Minibinder design against an EF-hand domain-containing protein from Malvaceae

Target sequence, possibly a single domain of the protein: MLCFNHSSPKSISSTCRRKTPGPVPITEAQLKATFKSFDVNKDGRLSKEELRNAFASLGAYIPRWRASRGLSLADGNGDGYVSDDELDDLVKYAMKYGYTIG

Starting binder sequence: SMSYLDRRLFRIILRYLPRYIGSGGDKNVAKRAVRQMKKEGFTRSEVRMHMNALHDHFERIAKKNPKAKKFFDDLEKESIKFDWGDQ

Folding the sequences together gives this model.
């Protein structure tokens, strides 16, 4: 179990002494949830910038390049966004990079 | 600013990038760079974290030398395939 410290004061995080388990492979469901969490304006689709931030969070070597390729593969209607119904193609692409949780 | 481990990783990149370009883009040069990273004590997770931390530097290098983009792509692919000895 990961011990998260979202917007908490640092003193609260210092009382959470649980060791983080070693990195584990992300599942497709977790990866999809991760991408959805970067839809910050909640418009039901992911911009190239939101994709870049998601790949940065996942640990991509060069997030801008992953986002550009992921968008190219998943943006079926060519509008420059990845909608919720296009996420499966994006997830399939991202699974190739061995991202981990933890 | 760059950490000590970031600097060590960056030095490996600077050693192998010219060899990669001089070889005409031989992916085995990228594999040797990954092998050197393991030899210097990096884990798969540490390389991923430090490569991500350095991505702005690598983007700048690729702007000046477009062949470097292919090196970084091959480096990531070879790192995924590489036997780090992890479970």
């Amino acid at each position: 179990m990961l011990c998260f410290n979202h917007s908490s004061p640092k003193s609260i995080s210092s009382t959470c002494r649980r060791k983080t388990p070693g990195p584990v492979p992300i599942t497709e469901a977790q990866l999809k949830a991760t991408f959805k969490s970067f839809d910050v304006n909640k418009d039901g689709r992911l911009s190239k910038e939101e994709l870049r931030n998601a790949f940065a969070s996942l640990g991509a070597y060069i997030p801008r390049w992953r986002a550009s390729r992921g968008l190219s593969l998943a943006d079926g209607n060519g509008d420059g966004y990845v909608s919720d119904d296009e996420l499966d193609d994006l997830v399939k692409y991202a699974m190739k990079y061995g991202y981990t949780i933890g | 600013s760059m950490s000590y481990l970031d600097r060590r990783l960056f030095r490996i990149i600077l050693r192998y990038l010219p060899r990669y370009i001089g070889s005409g883009g031989d992916k085995n040069v990228a594999k040797r760079a990954v092998r050197q990273m393991k030899k210097e004590g990096f884990t798969r997770s540490e390389v991923r974290m430090h490569m991500n931390a350095l991505h702005d530097h690598f983007e700048r290098i690729a702007k000046k030398n477009p062949k470097a983009k292919k090196f970084f792509d091959d480096l990531e692919k070879e790192s995924i395939k590489f036997d780090w000895g992890d479970q």

All structures and binding effects here are computed, not measured, and may be mistaken.

1. The first design mutates the binder with Asn52→Val, His55→Leu and Glu76→Leu. In the starting baseline, Asn52 and His55 on helix 3 respectively hydrogen-bond to the target's Ala60 backbone and rest against its Ile62. Glu76, on helix 4, touches target Tyr61 and Tyr97 and forms a salt bridge with Arg66. The design scores far below the baseline and is dropped. No reliable pose emerges, perhaps because hydrophobic side chains cannot replace the hydrogen bond and salt bridge.

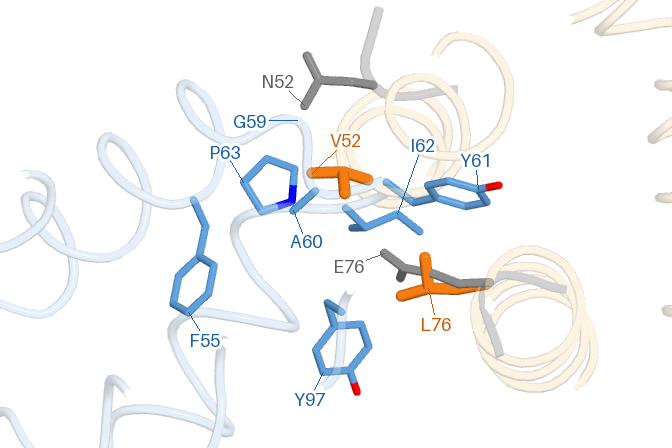
Asn52→Val and Glu76→Leu overlaid on the baseline pose near target Ala60, Tyr61 and Tyr97, with old side chains gray, new ones orange and target residues blue. These views use one predicted model apiece and draw its polar contacts as dashes; a bond that most other predictions lack is treated as absent in the text.

2. This design combines Arg48→Ile on helix 3 with Lys69→Leu and Leu75→Tyr on helix 4. Arg48 lies against target Gly59 and Tyr61, Lys69 against target Trp65, and Leu75 grazes target Tyr61. Predicted binding is reduced, so the baseline stays. Ile48 keeps only Tyr61, Leu69 touches target Trp65 and Arg69, and Tyr75 remains peripheral. Binder His55 gains a hydrogen bond to the Trp65 backbone, but binder Ser79 loses its bond to Tyr61. A looser hold around that tyrosine may outweigh the gains.

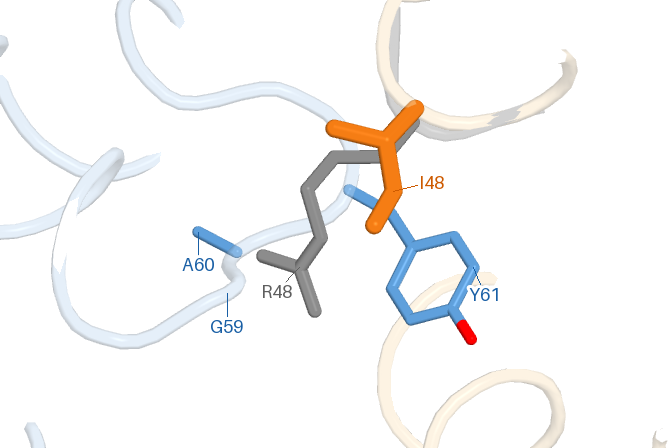
Arg48→Ile beside target Gly59 and Tyr61, with the old binder overlaid on the new pose.

3. The mutations are Asn52→Arg, Glu59→Phe and Lys69→Arg. Asn52 bonds to the target's Ala60 backbone, Glu59 on helix 3 touches target Ile62 and pairs with Arg64, and Lys69 meets target Trp65. The design ranks worse. The binder shifts: its Arg52 bonds to the target's Ala56 backbone, and its Phe59 covers target Ile62, Arg64 and Trp65. Binder Arg69 still reaches Trp65, but binder Ala62 and Phe72 leave it. That displacement and the lost salt bridge are plausible costs.

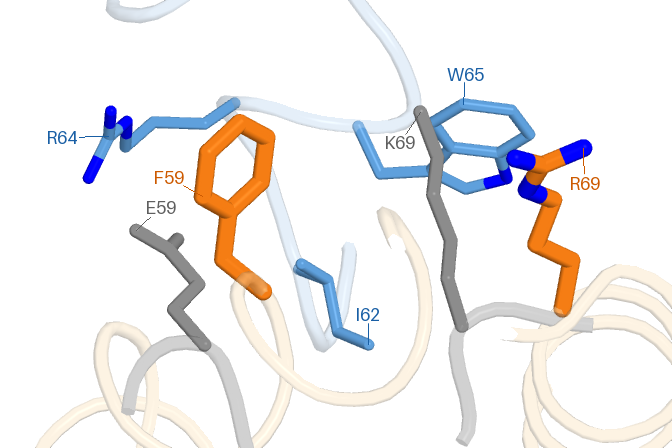
Glu59→Phe and Lys69→Arg with target Ile62, Arg64 and Trp65.

4. Glu59→Tyr comes with Phe72→Trp and Asp73→Glu on helix 4. Glu59 and Asp73 form salt bridges with target Arg64 and Arg66 respectively, while Phe72 sits against target Trp65. The calculation strongly disfavors the design and cannot place it reliably. Losing an acid while adding bulk near Trp65 may spoil the fit.

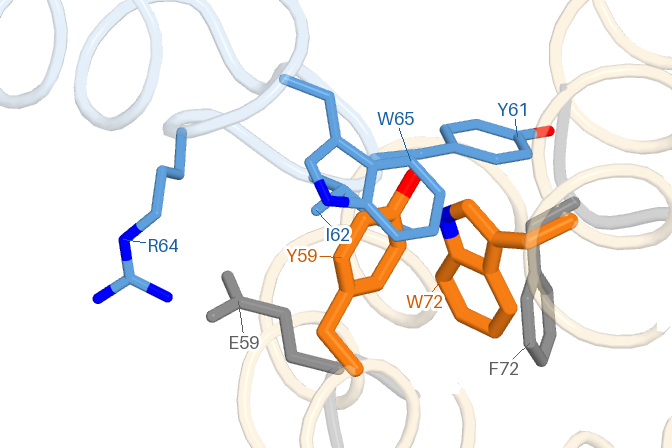
Glu59→Tyr and Phe72→Trp overlaid on the baseline pose near target Arg64 and Trp65.

5. Helix 3 receives Met51→His, Glu59→Arg and Ala62→Val. Met51 touches target Tyr61, Glu59 pairs with target Arg64, and Ala62 abuts target Trp65. These mutations are predicted to diminish binding greatly, leaving the pose uncertain. The charge reversal probably turns attraction to Arg64 into repulsion, although either accompanying mutation could contribute.

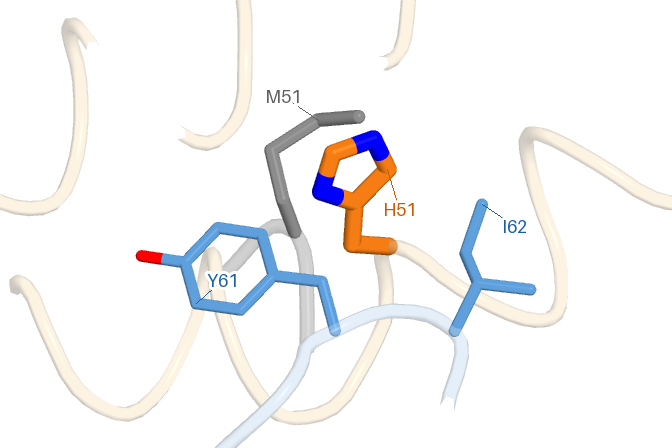
Met51→His beside target Tyr61 and Ile62.

6. The binder takes Ser45→Asp, Phe72→Met and Glu76→Leu. Ser45 on helix 3 has no consistent partner, Phe72 contacts target Trp65, and Glu76 engages target Tyr61, Tyr97 and Arg66. The design ranks far worse, with no dependable placement. Leucine cannot pair with arginine, and flexible methionine may support the tryptophan less well than an aromatic ring does.

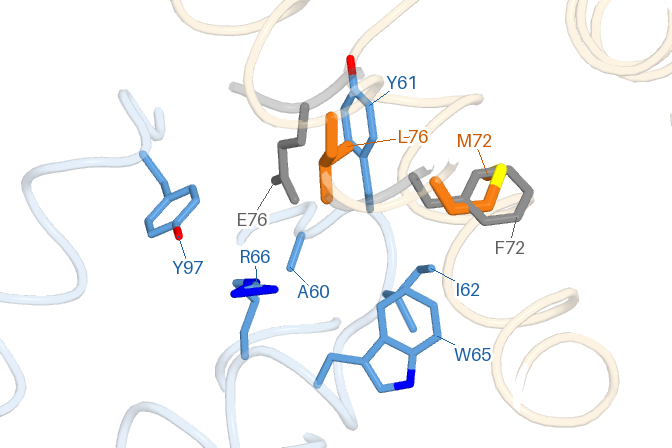
Glu76→Leu and Phe72→Met overlaid on the baseline pose near target Tyr61, Trp65 and Arg66.

7. This design carries Arg48→Phe, Phe58→Glu and Glu76→Met. Arg48 rests on target Gly59 and Tyr61, Phe58 on helix 3 brushes target Ile62, and Glu76 pairs with target Arg66. Predicted binding is greatly reduced. The new contacts cannot be trusted, but methionine offers roughly glutamate's reach without its charge, suggesting that the acid matters.

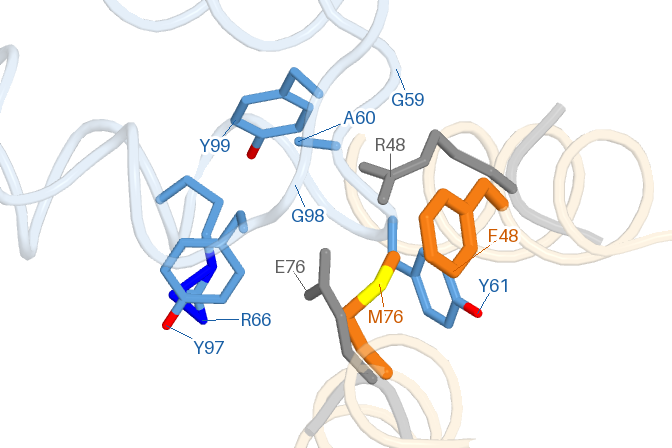
Glu76→Met and Arg48→Phe overlaid on the baseline pose near target Gly59, Tyr61 and Arg66.

8. The mutations are Arg44→Lys and Asn52→Asp on helix 3, and Ser79→Met on helix 4. Arg44 has no lasting contact, Asn52 bonds to the target's Ala60 backbone, and Ser79 bonds to target Tyr61. The design scores far above the baseline and replaces it. Asp52 forms a salt bridge with target Arg52, lies against target Ile62, Pro63 and Arg64, and hydrogen-bonds to the Arg64 backbone. Binder Lys44, Val47 and Met79 gather against Tyr61, with Met79 also bonding to it through its own backbone, while binder Met51 moves from Tyr61 to Ile62. A short acid likely suits this basic patch, though the new packing around Tyr61 may share the credit.

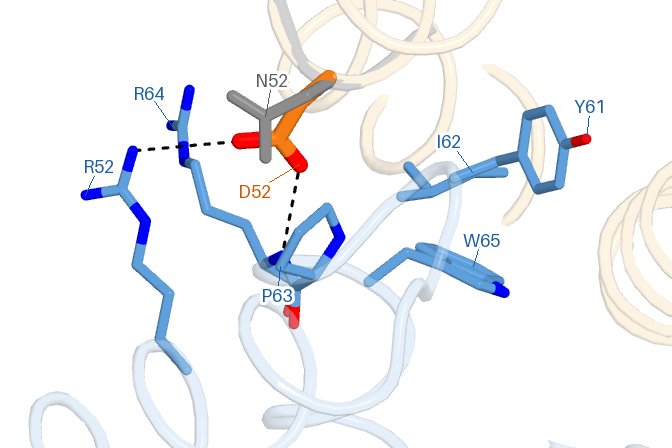
Asn52→Asp near target Arg52, Pro63 and Arg64, with the old binder overlaid on the new pose.

9. His55→Tyr, Lys69→Ala and Lys77→Ile are added to that baseline. His55 touches target Arg64 and Trp65, bonding to the latter's backbone. Lys69 contacts Trp65 close to target Arg69, and Lys77 on helix 4 meets target Lys96 and Tyr97. Predicted binding is improved, and this design becomes the baseline. Tyr55 stays against Arg64 and Trp65 and hydrogen-bonds to target Lys48, Ala69 keeps Trp65, and Ile77 keeps Tyr97. Binder Glu59 gains a bond to target Ser68, while binder Asp56 loses its salt bridge to Arg64. Tyrosine's longer reach and the removal of positive charges from a basic surface may both help.

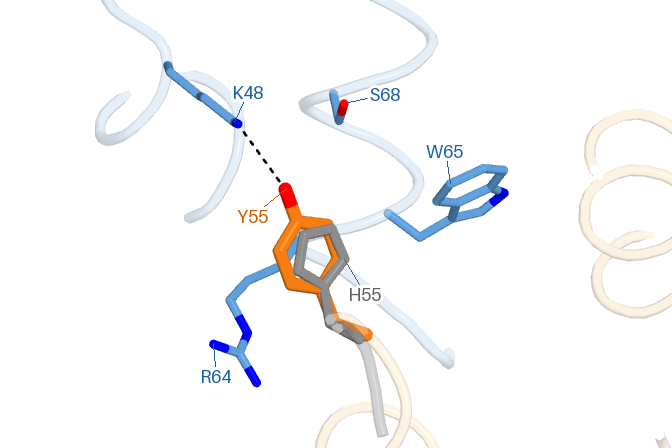
His55→Tyr with target Lys48, Arg64 and Trp65.

10. This design introduces Glu59→His, Asp73→Tyr and Trp84→Met. Glu59 contacts target Trp65 and Ser68, Asp73 bonds to Trp65 and pairs with target Arg66 and Arg69, and Trp84, in a loop, hydrogen-bonds to target Tyr61. It ranks far worse and is discarded. His59 scarcely reaches Trp65, Tyr73 turns to target Lys96 and Tyr97, and Met84 touches Tyr61 without a hydrogen bond. Binder Asp52 also loses its salt bridge to target Arg64. The new packing probably cannot repay the lost charge pairing.

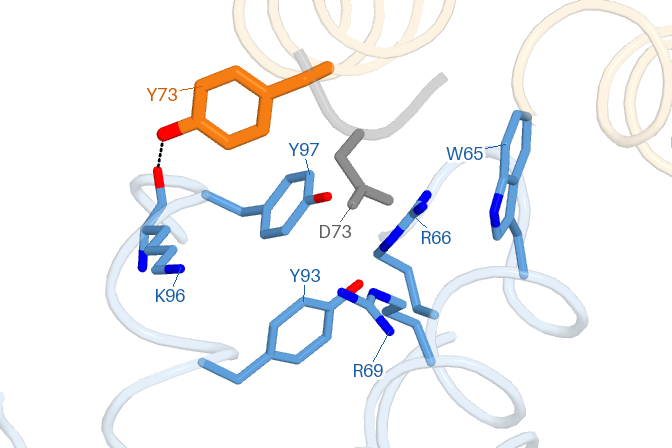
Asp73→Tyr among target Arg66, Arg69, Lys96 and Tyr97.

11. Asp52→Asn, Tyr55→His and Ala69→Lys restore starting residues. In the baseline, Asp52 lies along target Ile62 to Arg64, holding the arginine by hydrogen bonds and a salt bridge. Tyr55 bonds to target Lys48, and Ala69 touches target Trp65. The combination is strongly disfavored. Asn52 only skims the target, His55 keeps packing but lacks the Lys48 bond, and Lys69 again approaches target Arg69. This supports a role for charge complementarity without isolating any one position.

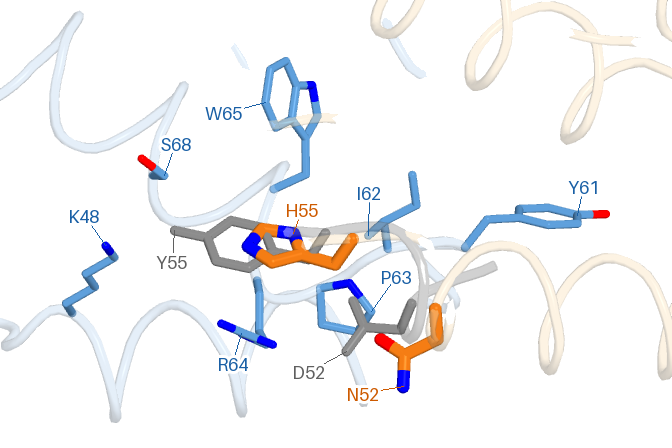
Asp52→Asn and Tyr55→His with target Lys48, Ile62 and Arg64.

12. The binder receives Asp52→Gln, Phe72→Gln and Glu76→Val. Asp52 pairs with target Arg64, Phe72 leans on target Trp65, and Glu76 bonds to the target's Tyr61 backbone and pairs with its Arg66. The design scores far below the baseline, and its position on the target is unresolved. Neutralizing both acids while removing an aromatic contact is a likely explanation.

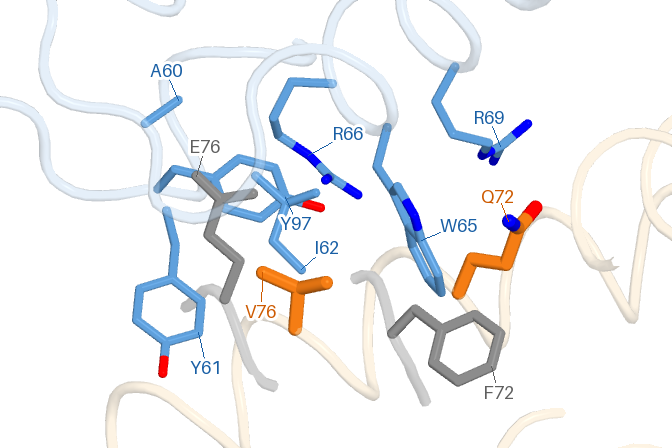
Glu76→Val and Phe72→Gln near target Tyr61, Trp65 and Arg66.

13. Met51→Gln, Ala53→Glu and Phe58→Leu all fall on helix 3. Met51 contacts target Ile62, Ala53 grazes target Arg64, and Phe58 spans target Ile62 and Trp65. The set is predicted to diminish binding sharply. Gln51 and Leu58 make only glancing contact, Glu53 finds no steady partner, and binder Asp52 loses its packing on target Pro63 and Arg64. Thinner hydrophobic cover over Ile62 may loosen the neighboring contacts, which extra negative charge does not appear to offset.

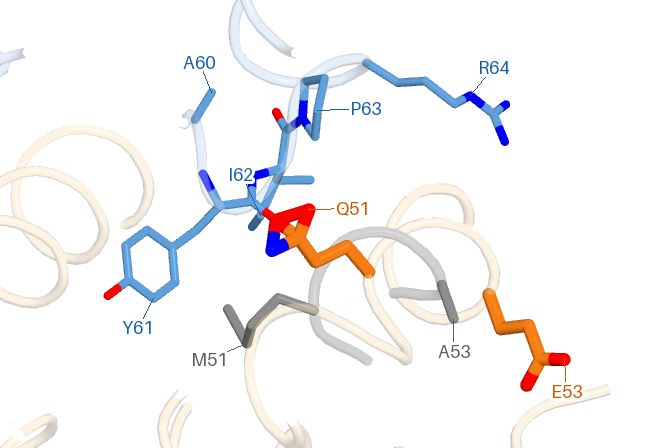
Met51→Gln and Ala53→Glu near target Ile62, Pro63 and Arg64.

14. This design pairs Asp52→Glu with Phe58→Leu and Met79→Asn. Asp52 holds target Arg64, Phe58 covers target Ile62 and Trp65, and Met79 lies against target Tyr61. Predicted binding is greatly reduced, with no credible pose. Since charge is preserved, the cause may be glutamate's extra length, weaker hydrophobic packing, or both.

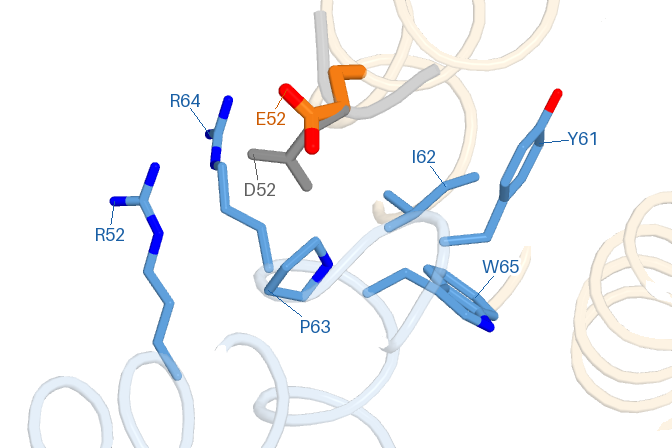
Asp52→Glu near target Arg52, Pro63 and Arg64.

15. The mutations are Asp52→Tyr, Tyr55→Gly and Glu76→Lys. Asp52 and Glu76 pair with target Arg64 and Arg66 respectively, and Tyr55 contacts target Lys48, Arg64 and Trp65. The design ranks far worse and finds no settled placement. Lysine probably repels Arg66, tyrosine may crowd the aspartate's site, and glycine removes packing while tending to weaken a helix.

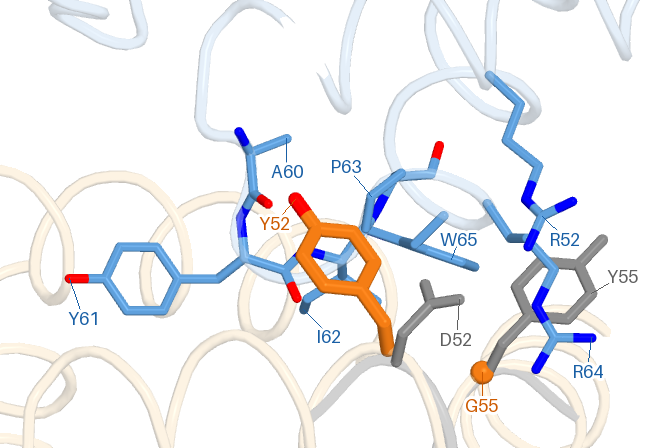
Asp52→Tyr and Tyr55→Gly overlaid on the baseline pose near target Ile62, Arg64 and Trp65.

16. This design carries Tyr55→His, Glu59→Asp and Glu76→Lys. Tyr55 bonds to target Lys48, Glu59 to target Ser68, and Glu76 pairs with target Arg66. The calculation strongly disfavors it and yields no trustworthy pose. The shorter side chains may miss their partners, and the lysine again brings positive charge toward an arginine.

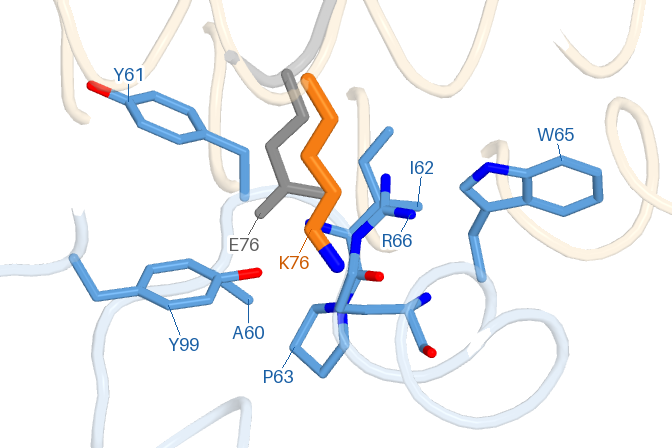
Glu76→Lys overlaid on the baseline pose near target Tyr61, Arg66 and Tyr99.

Design 9 is the best overall, ranking far better than the start with a confidently predicted interface. It carries Arg44→Lys, Asn52→Asp, His55→Tyr, Lys69→Ala, Lys77→Ile and Ser79→Met.

Final binder sequence: SMSYLDRRLFRIILRYLPRYIGSGGDKNVAKRAVRQMKKEGFTKSEVRMHMDALYDHFERIAKKNPKAAKFFDDLEIEMIKFDWGDQ

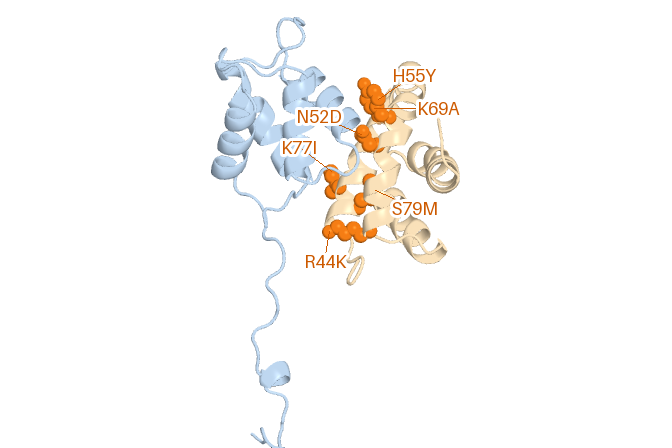
The whole final complex, with the target pale blue, the binder pale orange and side chains that differ from the start as orange spheres.

The predictions favor a binder whose helices 3 and 4 set acids against the target's arginines and cover its hydrophobic side chains. Because mutations always come in groups, each positional preference is an inference. The favored acids are a short Asp52 at target Arg64, Asp73 at target Arg66 and Arg69, and Glu76 at Arg66 and the target's Tyr61 backbone. Binder Tyr55 and Glu59 combine packing with enough reach to hydrogen-bond to target Lys48 and Ser68 respectively.

For packing, the predictions favor large hydrophobic Met51 and Phe58 over target Ile62, and aromatic Phe72 with small Ala62 and Ala69 around target Trp65. Binder Val47, Arg48, Met79, Ile80 and Trp84 surround target Tyr61, while binder Ile77 and Ile80 cover target Tyr97. The calculation disfavors combinations that neutralize, reverse or resize the interface acids, restore lysine beside target Arg69, or thin the hydrophobic cover on Ile62 and Trp65.